# Minibinder mutations against secretion activator protein

The binder covers a mostly helical surface of secretion activator protein, where hydrophobic side chains are bordered by charged and polar residues, some of them in loops. The binder itself is a 63-residue minibinder with two helices joined by a loop. All structures and binding effects here are model predictions, not experimental findings.

Target sequence: MATFNEAFEGTSAHEGGYVNDPVDRGGETYRGIARVHHPEWTGWQRVDALRGKRGFPNSLDRDTGLQQAVAAFYKDAYWDRFQGDALPDQSVANELYDTAVNMGVRRAVRFLQSALNLLNRDQADYADLIVDGWFGDKTLATVTTLLHEDRSSDALVKLMNIQQGARYVEIMAGDSRQERFARGWIKRV

Starting binder sequence: KSRSKDRREFRKEVRKLFERFPQKFRRAQRRNGKTNYKSILQLLEEFYDELKKAIRKYLRRRD

In silico complex, binder last:
């Protein structure tokens, strides 16, 4: 079964450090978690305890409890919403997680469902899923069936990744200031 | 401006790729069935190549 830690360590979306520029509208942020949006996140107690002490903010990266709180935040907000622990393939889970943290869980699950439908051999292997972005037992069962039939996740992951790239293209085409996402995607593929 | 024209041409090129791909993919599946997984992967790699070329052309890849 897939493991969260492999997906978490392989995704760069939460590699940012500590930021708290008073003139910055984003406010206090650690590893992509903004205090203005998540003021009750328990990791802030650890941040507050280290603020003003020797080594701050670099000392945050060495606080094991804070790193555990960061991982727990992302697991709860993203990985658990597509039943990541129940997925039978790490590459599928990694692709879902990467898309989910960058552009949302609903979109990530829709990309999976659309890709599964394209691979069902005109519904011979399994019926088309409703592409609704809700990861339920039918979606999980369909992933399992595909892996049994194809004995590989390569085609599925590639189709999911193509849709991720297409979304970055849409973002860039709508706002040229957002070119960095398409540039990043093209480097990975 | 030339950027606006370039962006409009880019959108059109990418849209054509995504409009044609599902049809090509379904045709390949029907002809080959599930026993020709290699042909499906080859079609996916060709699509990746075309999409990467379109994106690089638009971004004006730096040397």
């Amino acid at each position: 079964m897939a493991t969260f830690n492999e997906a978490f360590e392989g995704t760069s979306a939460h590699e940012g450090g500590y930021v708290n520029d008073p003139v910055d509208r984003g406010g206090e942020t650690y590893r992509g978690i903004a205090r203005v949006h998540h003021p009750e996140w328990t990791g802030w107690q650890r941040v507050d305890a280290l603020r003003g002490k020797r080594g701050f903010p670099n000392s945050l990266d060495r606080d094991t409890g804070l790193q555990q709180a960061v991982a727990a935040f992302y697991k709860d907000a993203y990985w658990d919403r597509f039943q990541g622990d129940a997925l039978p393939d790490q590459s599928v889970a990694n692709e879902l997680y990467d898309t989910a943290v960058n552009m949302g869980v609903r979109r990530a699950v829709r990309f999976l469902q659309s890709a599964l439908n394209l691979l069902n051999r005109d519904q011979a292997d399994y019926a088309d899923l409703i592409v609704d972005g809700w990861f339920g037992d039918k979606t999980l069962a369909t992933v399992t069936t595909l892996l049994h039939e194809d004995r590989s996740s390569d085609a599925l992951v590639k189709l999911m990744n193509i849709q991720q790239g297409a979304r970055y293209v849409e973002i860039m085409a709508g706002d040229s200031r957002q070119e960095r996402f398409a540039r990043g995607w093209i480097k990975r593929v | 401006k030339s950027r606006s024209k370039d962006r409009r041409e880019f959108r059109k090129e990418v849209r054509k790729l995504f409009e044609r791909f599902p049809q090509k993919f379904r045709r390949a599946q029907r002809r080959n069935g599930k026993t020709n997984y290699k042909s499906i992967l080859q079609l996916l790699e060709e699509f990746y190549d075309e999409l990467k070329k379109a994106i690089r052309k638009y971004l004006r890849r730096r040397d």

Residues numbered up to 63 below belong to the binder, and those above 100 to the target. Each trial mutates the best design so far and is compared with it. At first this is the starting design, which the model cannot place reliably on the target.

Trial 1. I40Y, E45R and I55L, all in helix 2, are together predicted to be harmful. They add an aromatic ring, reverse a charge and move the branch point of an aliphatic side chain. With no reliable placement before or after, contacts cannot explain the result.

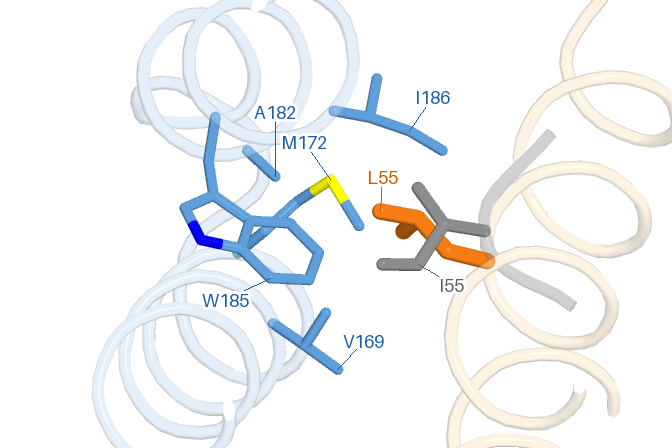
Binder mutation I55L, with the old side chain in gray, the new one in orange, and target V169, M172, A182, W185 and I186 in blue. In every panel, a dashed line is a polar contact in that particular model; a bond that most other predictions lack is treated as absent in the text.

Trial 2. With K34R in the loop and L44M and L59K in helix 2, the design ranks lower. The first two mutations are fairly conservative, whereas the third replaces a hydrophobic side chain with a charged one. The binding mode remains uncertain, and no single mutation can be blamed.

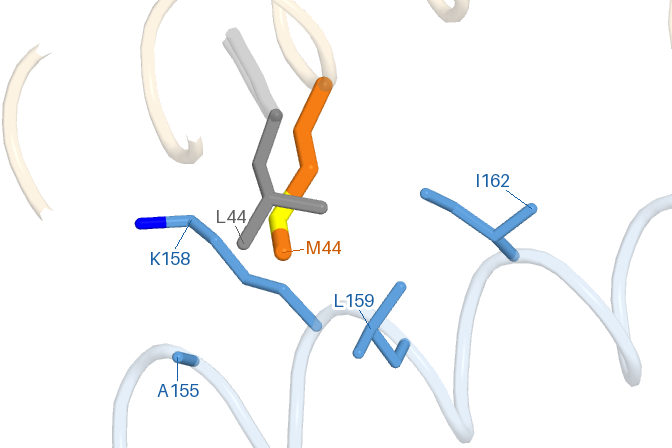
Binder mutation L44M with target A155, K158, L159 and I162.

Trial 3. K52Y has a negative predicted effect. A flexible, positive side chain in helix 2 becomes a neutral aromatic one, but there are still no dependable contacts to interpret. The starting design is retained.

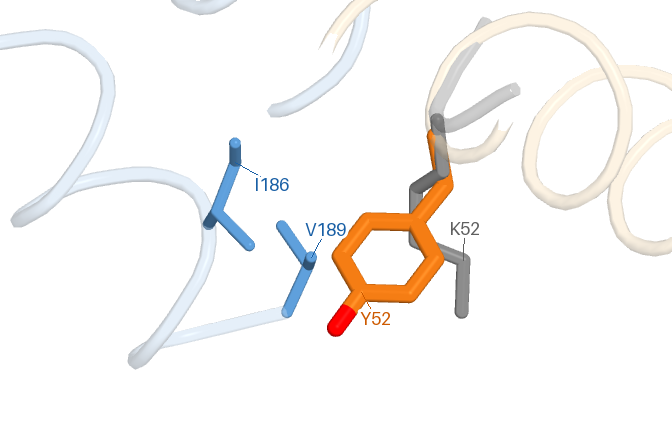
Binder mutation K52Y with target I186 and V189.

Trial 4. With F47W in helix 2, predicted affinity rises sharply. The binder now takes a defined position, with W47 against target L159 and I162. The larger indole ring probably covers this aliphatic patch more fully than phenylalanine can, giving the helix an anchor. F47W is carried forward.

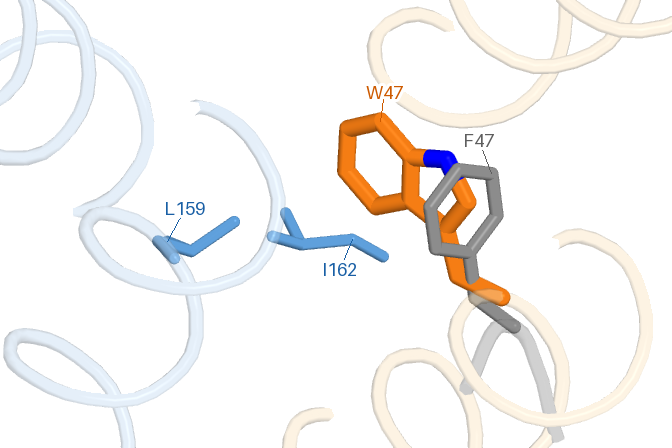
Binder mutation F47W with target L159 and I162.

Trial 5. L59F, near the end of helix 2, is predicted to be very harmful. L59 rests against target M172, E179 and R183, whereas the phenylalanine variant has no reliable placement. A rigid ring may be harder than leucine to fit among these long side chains, at least in this version of the binder.

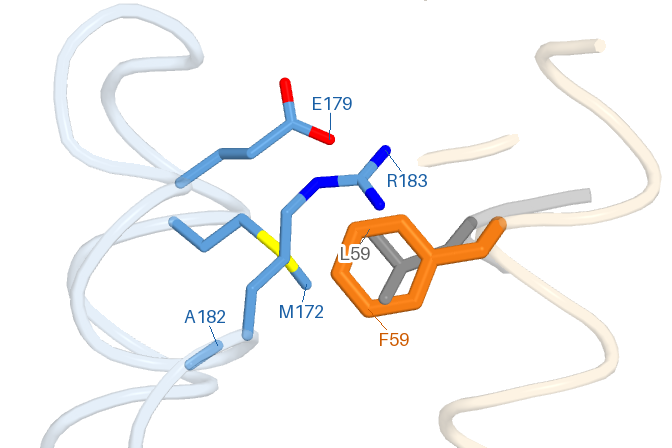
Binder mutation L59F with target M172, E179, A182 and R183.

Trial 6. F25I in helix 1 makes the design far superior by the score. F25 contacts target L159, while I25 lies against target L118. Binder R26 also reaches L118, and K34 gains a salt bridge to target D125. Hydrogen bonds are lost from Q29 to the backbone of target R121, from T35 to R121, and from Y48 to the backbone of target I162. The smaller side chain seems to let helix 1 settle around L118, a fit that may outweigh those losses. The best design so far now carries F25I and F47W.

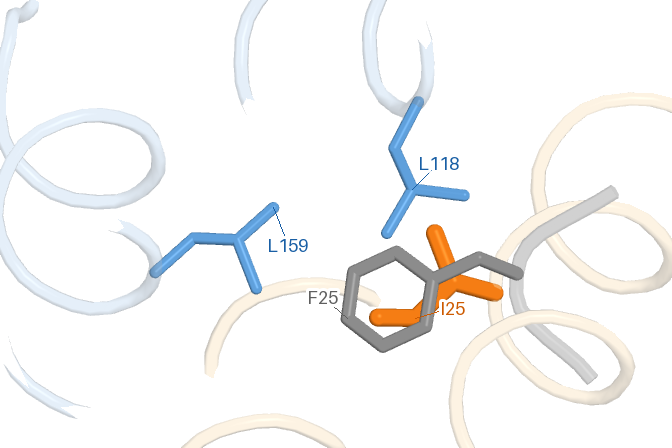
Binder mutation F25I with target L118 and L159.

Trial 7. Combining R7W, Q29R and N36D has a strongly negative predicted effect. Beforehand, R7 touches target A173, and N36 has no stable partner. Q29, in helix 1, hydrogen-bonds to the backbone of target L118 and lies against L119 and R121. Afterwards the binder's position is uncertain. An arginine at 29 could disturb that hydrogen bond and repel R121, although this trial does not separate the mutations.

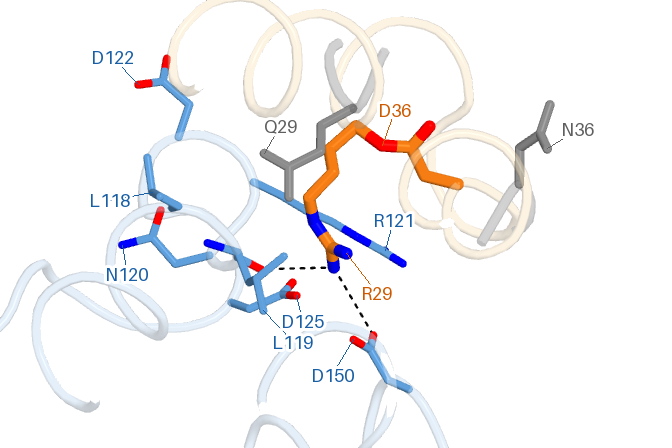
Binder mutations Q29R and N36D with target residues including L118, L119, R121 and D122.

Trial 8. F18G ranks far lower. The F18 ring extends from helix 1 to target I162, Q163 and A166, and without it the model finds no convincing complex. Glycine removes the hydrophobic contact and also tends to destabilize helices, so either effect could contribute.

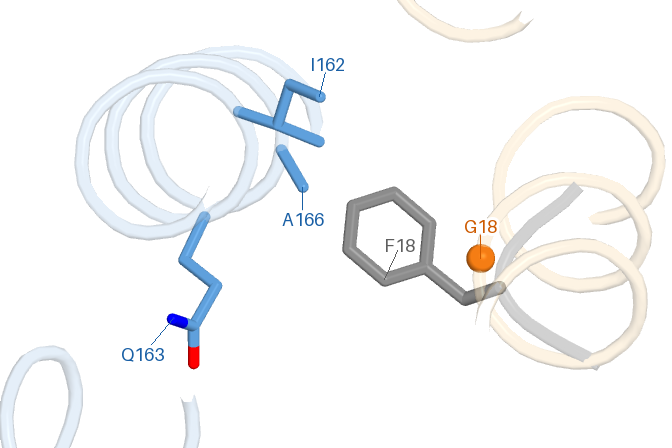
Binder mutation F18G with target I162, Q163 and A166.

Trial 9. When R30A, I55T and R62L are made together, predicted affinity falls steeply. R30A removes a salt bridge to target D122. R62L removes another to target E179, leaving a leucine that only grazes M172 and E179. I55 sits against target V169, W185 and I186, and the smaller, more polar threonine no longer reaches W185. Each loss is a plausible cost, but their shares are unknown.

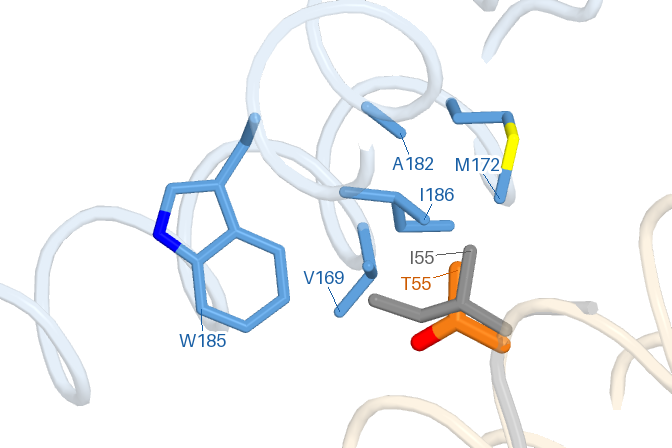
Binder mutation I55T with target V169, M172, A182, W185 and I186.

Trial 10. L41W in helix 2 is predicted to be strongly harmful. L41 fits against target D154 and A155, while the tryptophan variant cannot be placed with confidence. The helices probably approach too closely here to admit an indole ring.

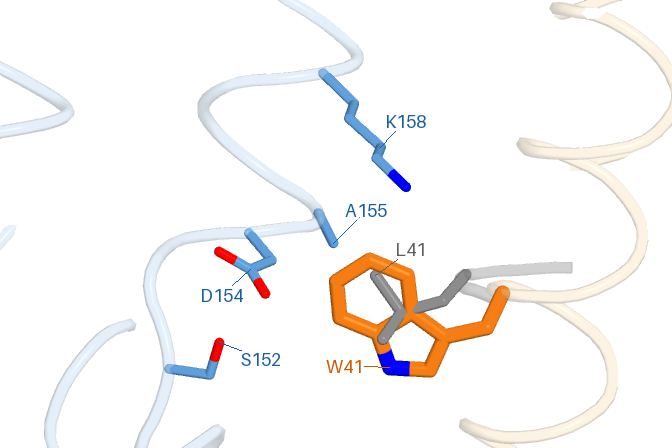
Binder mutation L41W with target S152, D154, A155 and K158.

Trial 11. L59Y is far inferior by the score. The leucine's contacts with target M172, E179 and R183 give way to an uncertain binding mode. As with phenylalanine in trial 5, the ring may fit poorly, and tyrosine adds a hydroxyl that is costly to bury without a partner.

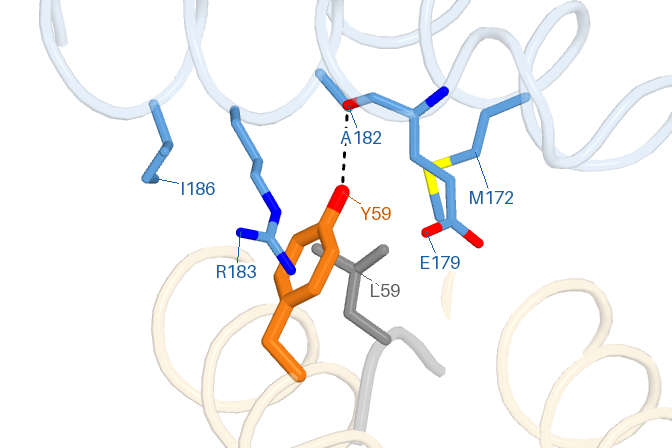
Binder mutation L59Y with target M172, E179, A182, R183 and I186.

Trial 12. L59F, now in a binder that carries F25I, is predicted to be harmless, ranking about level with the best design so far. F59 keeps the leucine's partners and adds target A182. Elsewhere, E45 gains contact with target K158, and L51 with target I162 and G165, but K34 loses its salt bridges to target D125 and E149. These changes may roughly cancel. The contrast with trial 5 suggests that tolerance of the ring depends on the rest of the binder. L59 is retained.

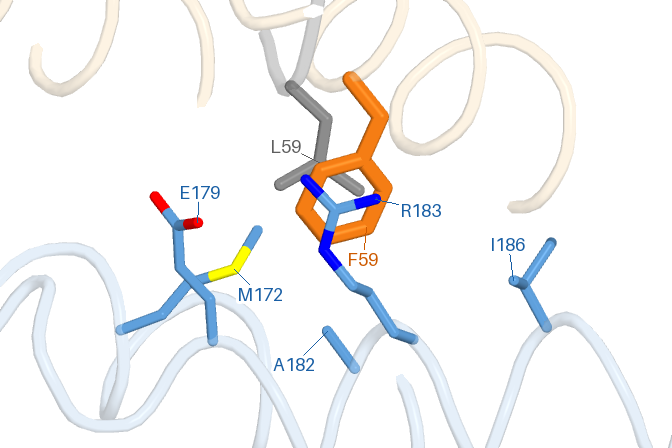
Binder mutation L59F with target M172, E179, A182, R183 and I186.

Trial 13. R7P, P22R and Y48W together rank much lower. In the parent, R7 touches target A173 and P22 touches target L118. Y48 lies among target K158, N161, I162, W185 and V189, with a hydrogen bond to N161. The variant has no well-defined position. Proline could disrupt helix 1, arginine may suit L118 poorly, and tryptophan may crowd the site around 48, but none is tested alone.

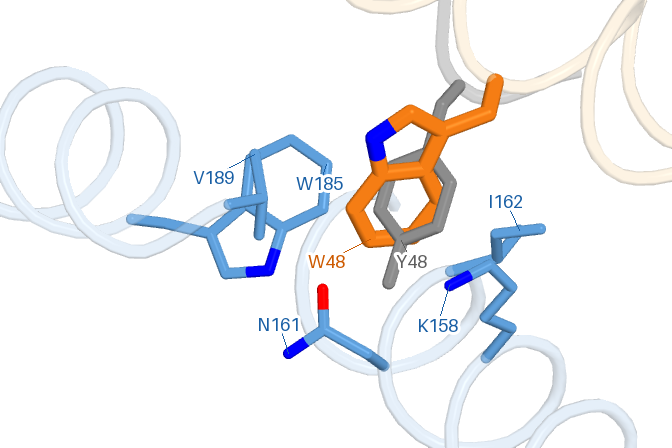
Binder mutation Y48W with target K158, N161, I162, W185 and V189.

Trial 14. E19R leaves predicted affinity about unchanged. Neither side chain at this helix 1 position makes a lasting contact with the target, which probably explains why a charge reversal is tolerated. The K34 salt bridge to target D125 and the K52 contact with target W185 disappear without evident cost. The mutation is not kept.

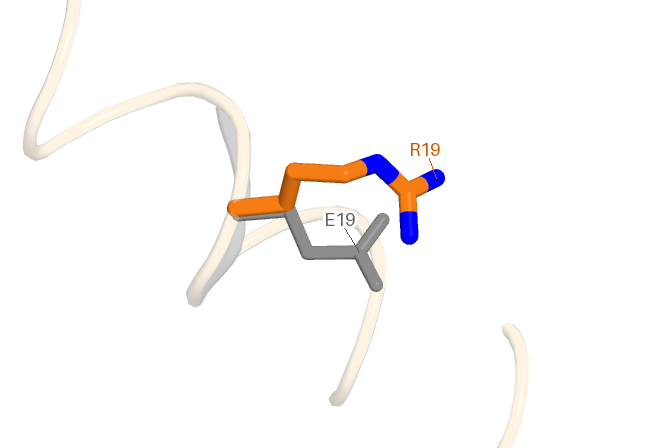
Binder mutation E19R, with no target residue near enough to be drawn.

Trial 15. R7W, N36D and Y48Q are jointly predicted to be helpful. W7 keeps the contact with target A173 and extends to V169, a nonpolar pair suited to its ring. D36 forms a salt bridge with target R121, where asparagine has no stable partner. Q48 keeps the tyrosine's hydrogen bond to target N161, adds one to K158, and still touches I162, W185 and V189. Nearby, E45 meets target K158, L51 meets target G165, and K52 shifts from target W185 to I186. R11 loses contact with target A173, and Q29 with target L119. The gain cannot be assigned to one mutation. Because R7W and N36D also appear in trial 7, Q29R becomes the likelier cause of that decline, unless Y48Q compensates for them here. All three mutations are carried forward.

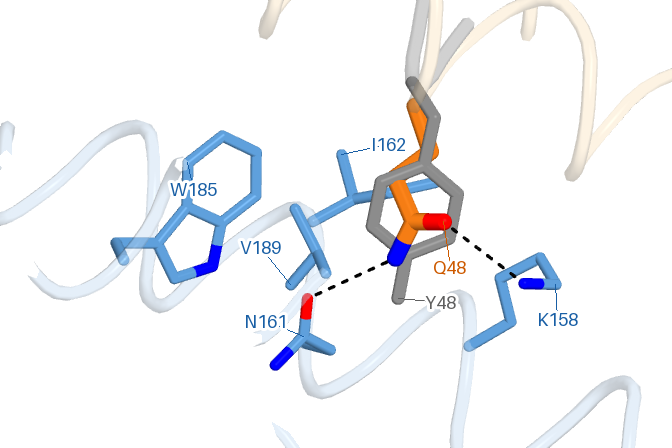
Binder mutation Y48Q with target K158, N161, I162, W185 and V189.

Trial 16. For E13K, P22E and Y37F together, the predicted effect is strongly negative. E13 has no regular target partner, and P22 lies against target L118. Y37 touches target D150, S152 and A155, and hydrogen-bonds to S152 and the backbone of D154 and A155. The mutated binder is no longer reliably placed. Losing the tyrosine hydroxyl is a plausible cause, though a new charge beside L118 could also matter.

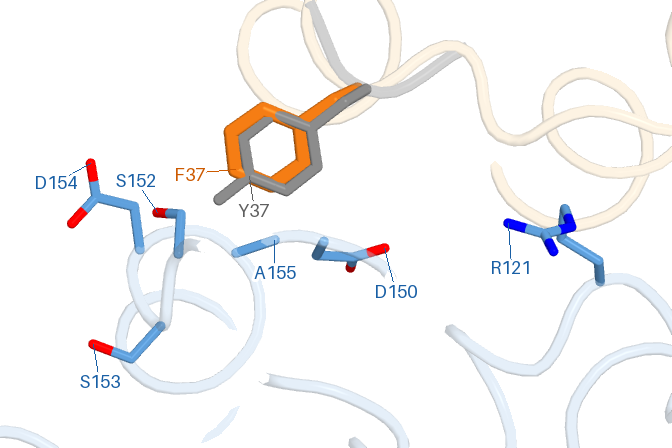
Binder mutation Y37F with target R121, D150, S152, S153, D154 and A155.

Trial 17. When L59F is added to the design from trial 15, predicted affinity falls sharply. As in trial 12, F59 contacts target A182 as well as M172, E179 and R183. Further along helix 2, however, E45 loses its contact with target K158, Q48 loses its hydrogen bond to K158, and K52 leaves target I186. The ring may be accommodated at the expense of the fit in the middle of the helix. L59 stays.

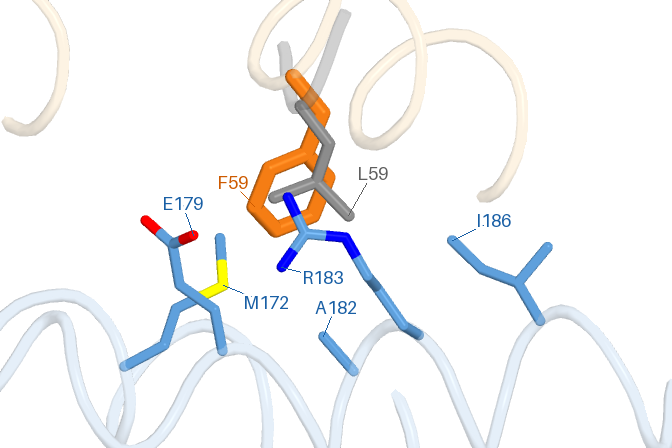
Binder mutation L59F with target M172, E179, A182, R183 and I186.

The best design overall comes from trial 15 and carries R7W, F25I, N36D, F47W and Y48Q. It ranks far above the starting design, and its interface is predicted with confidence.

Final binder sequence: KSRSKDWREFRKEVRKLFERFPQKIRRAQRRNGKTDYKSILQLLEEWQDELKKAIRKYLRRRD

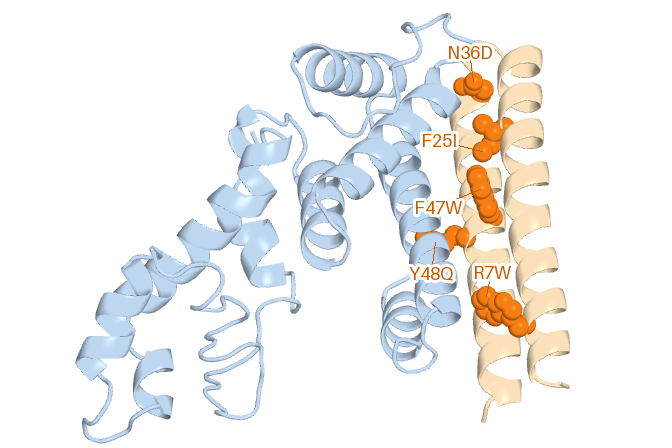
The whole final complex, with the target in pale blue, the binder in pale orange, and side chains that differ from the start as orange spheres.

Against this target, the predictions favor hydrophobic side chains sized to each patch. The clearest evidence is for tryptophan at binder position 47, against target L159 and I162, and isoleucine at 25, against target L118. The F18 ring covers target I162 and A166, while leucines suit positions 41 and 59. W7 and I55 add nonpolar contact around target V169, although their support comes only from combined mutations.

Around this core, the favored design has matched polar partners: D36 with target R121, Q48 with target K158 and N161, Y37 with target S152 and the nearby backbone, and R62 with target E179. These too are tested only in combinations. The predictions argue against glycine at 18, tryptophan at 41 and aromatic rings at 59, which are neutral at best. More tentatively, they disfavor a positive charge at 29, a charged residue at 22 and removal of the hydroxyl at 37.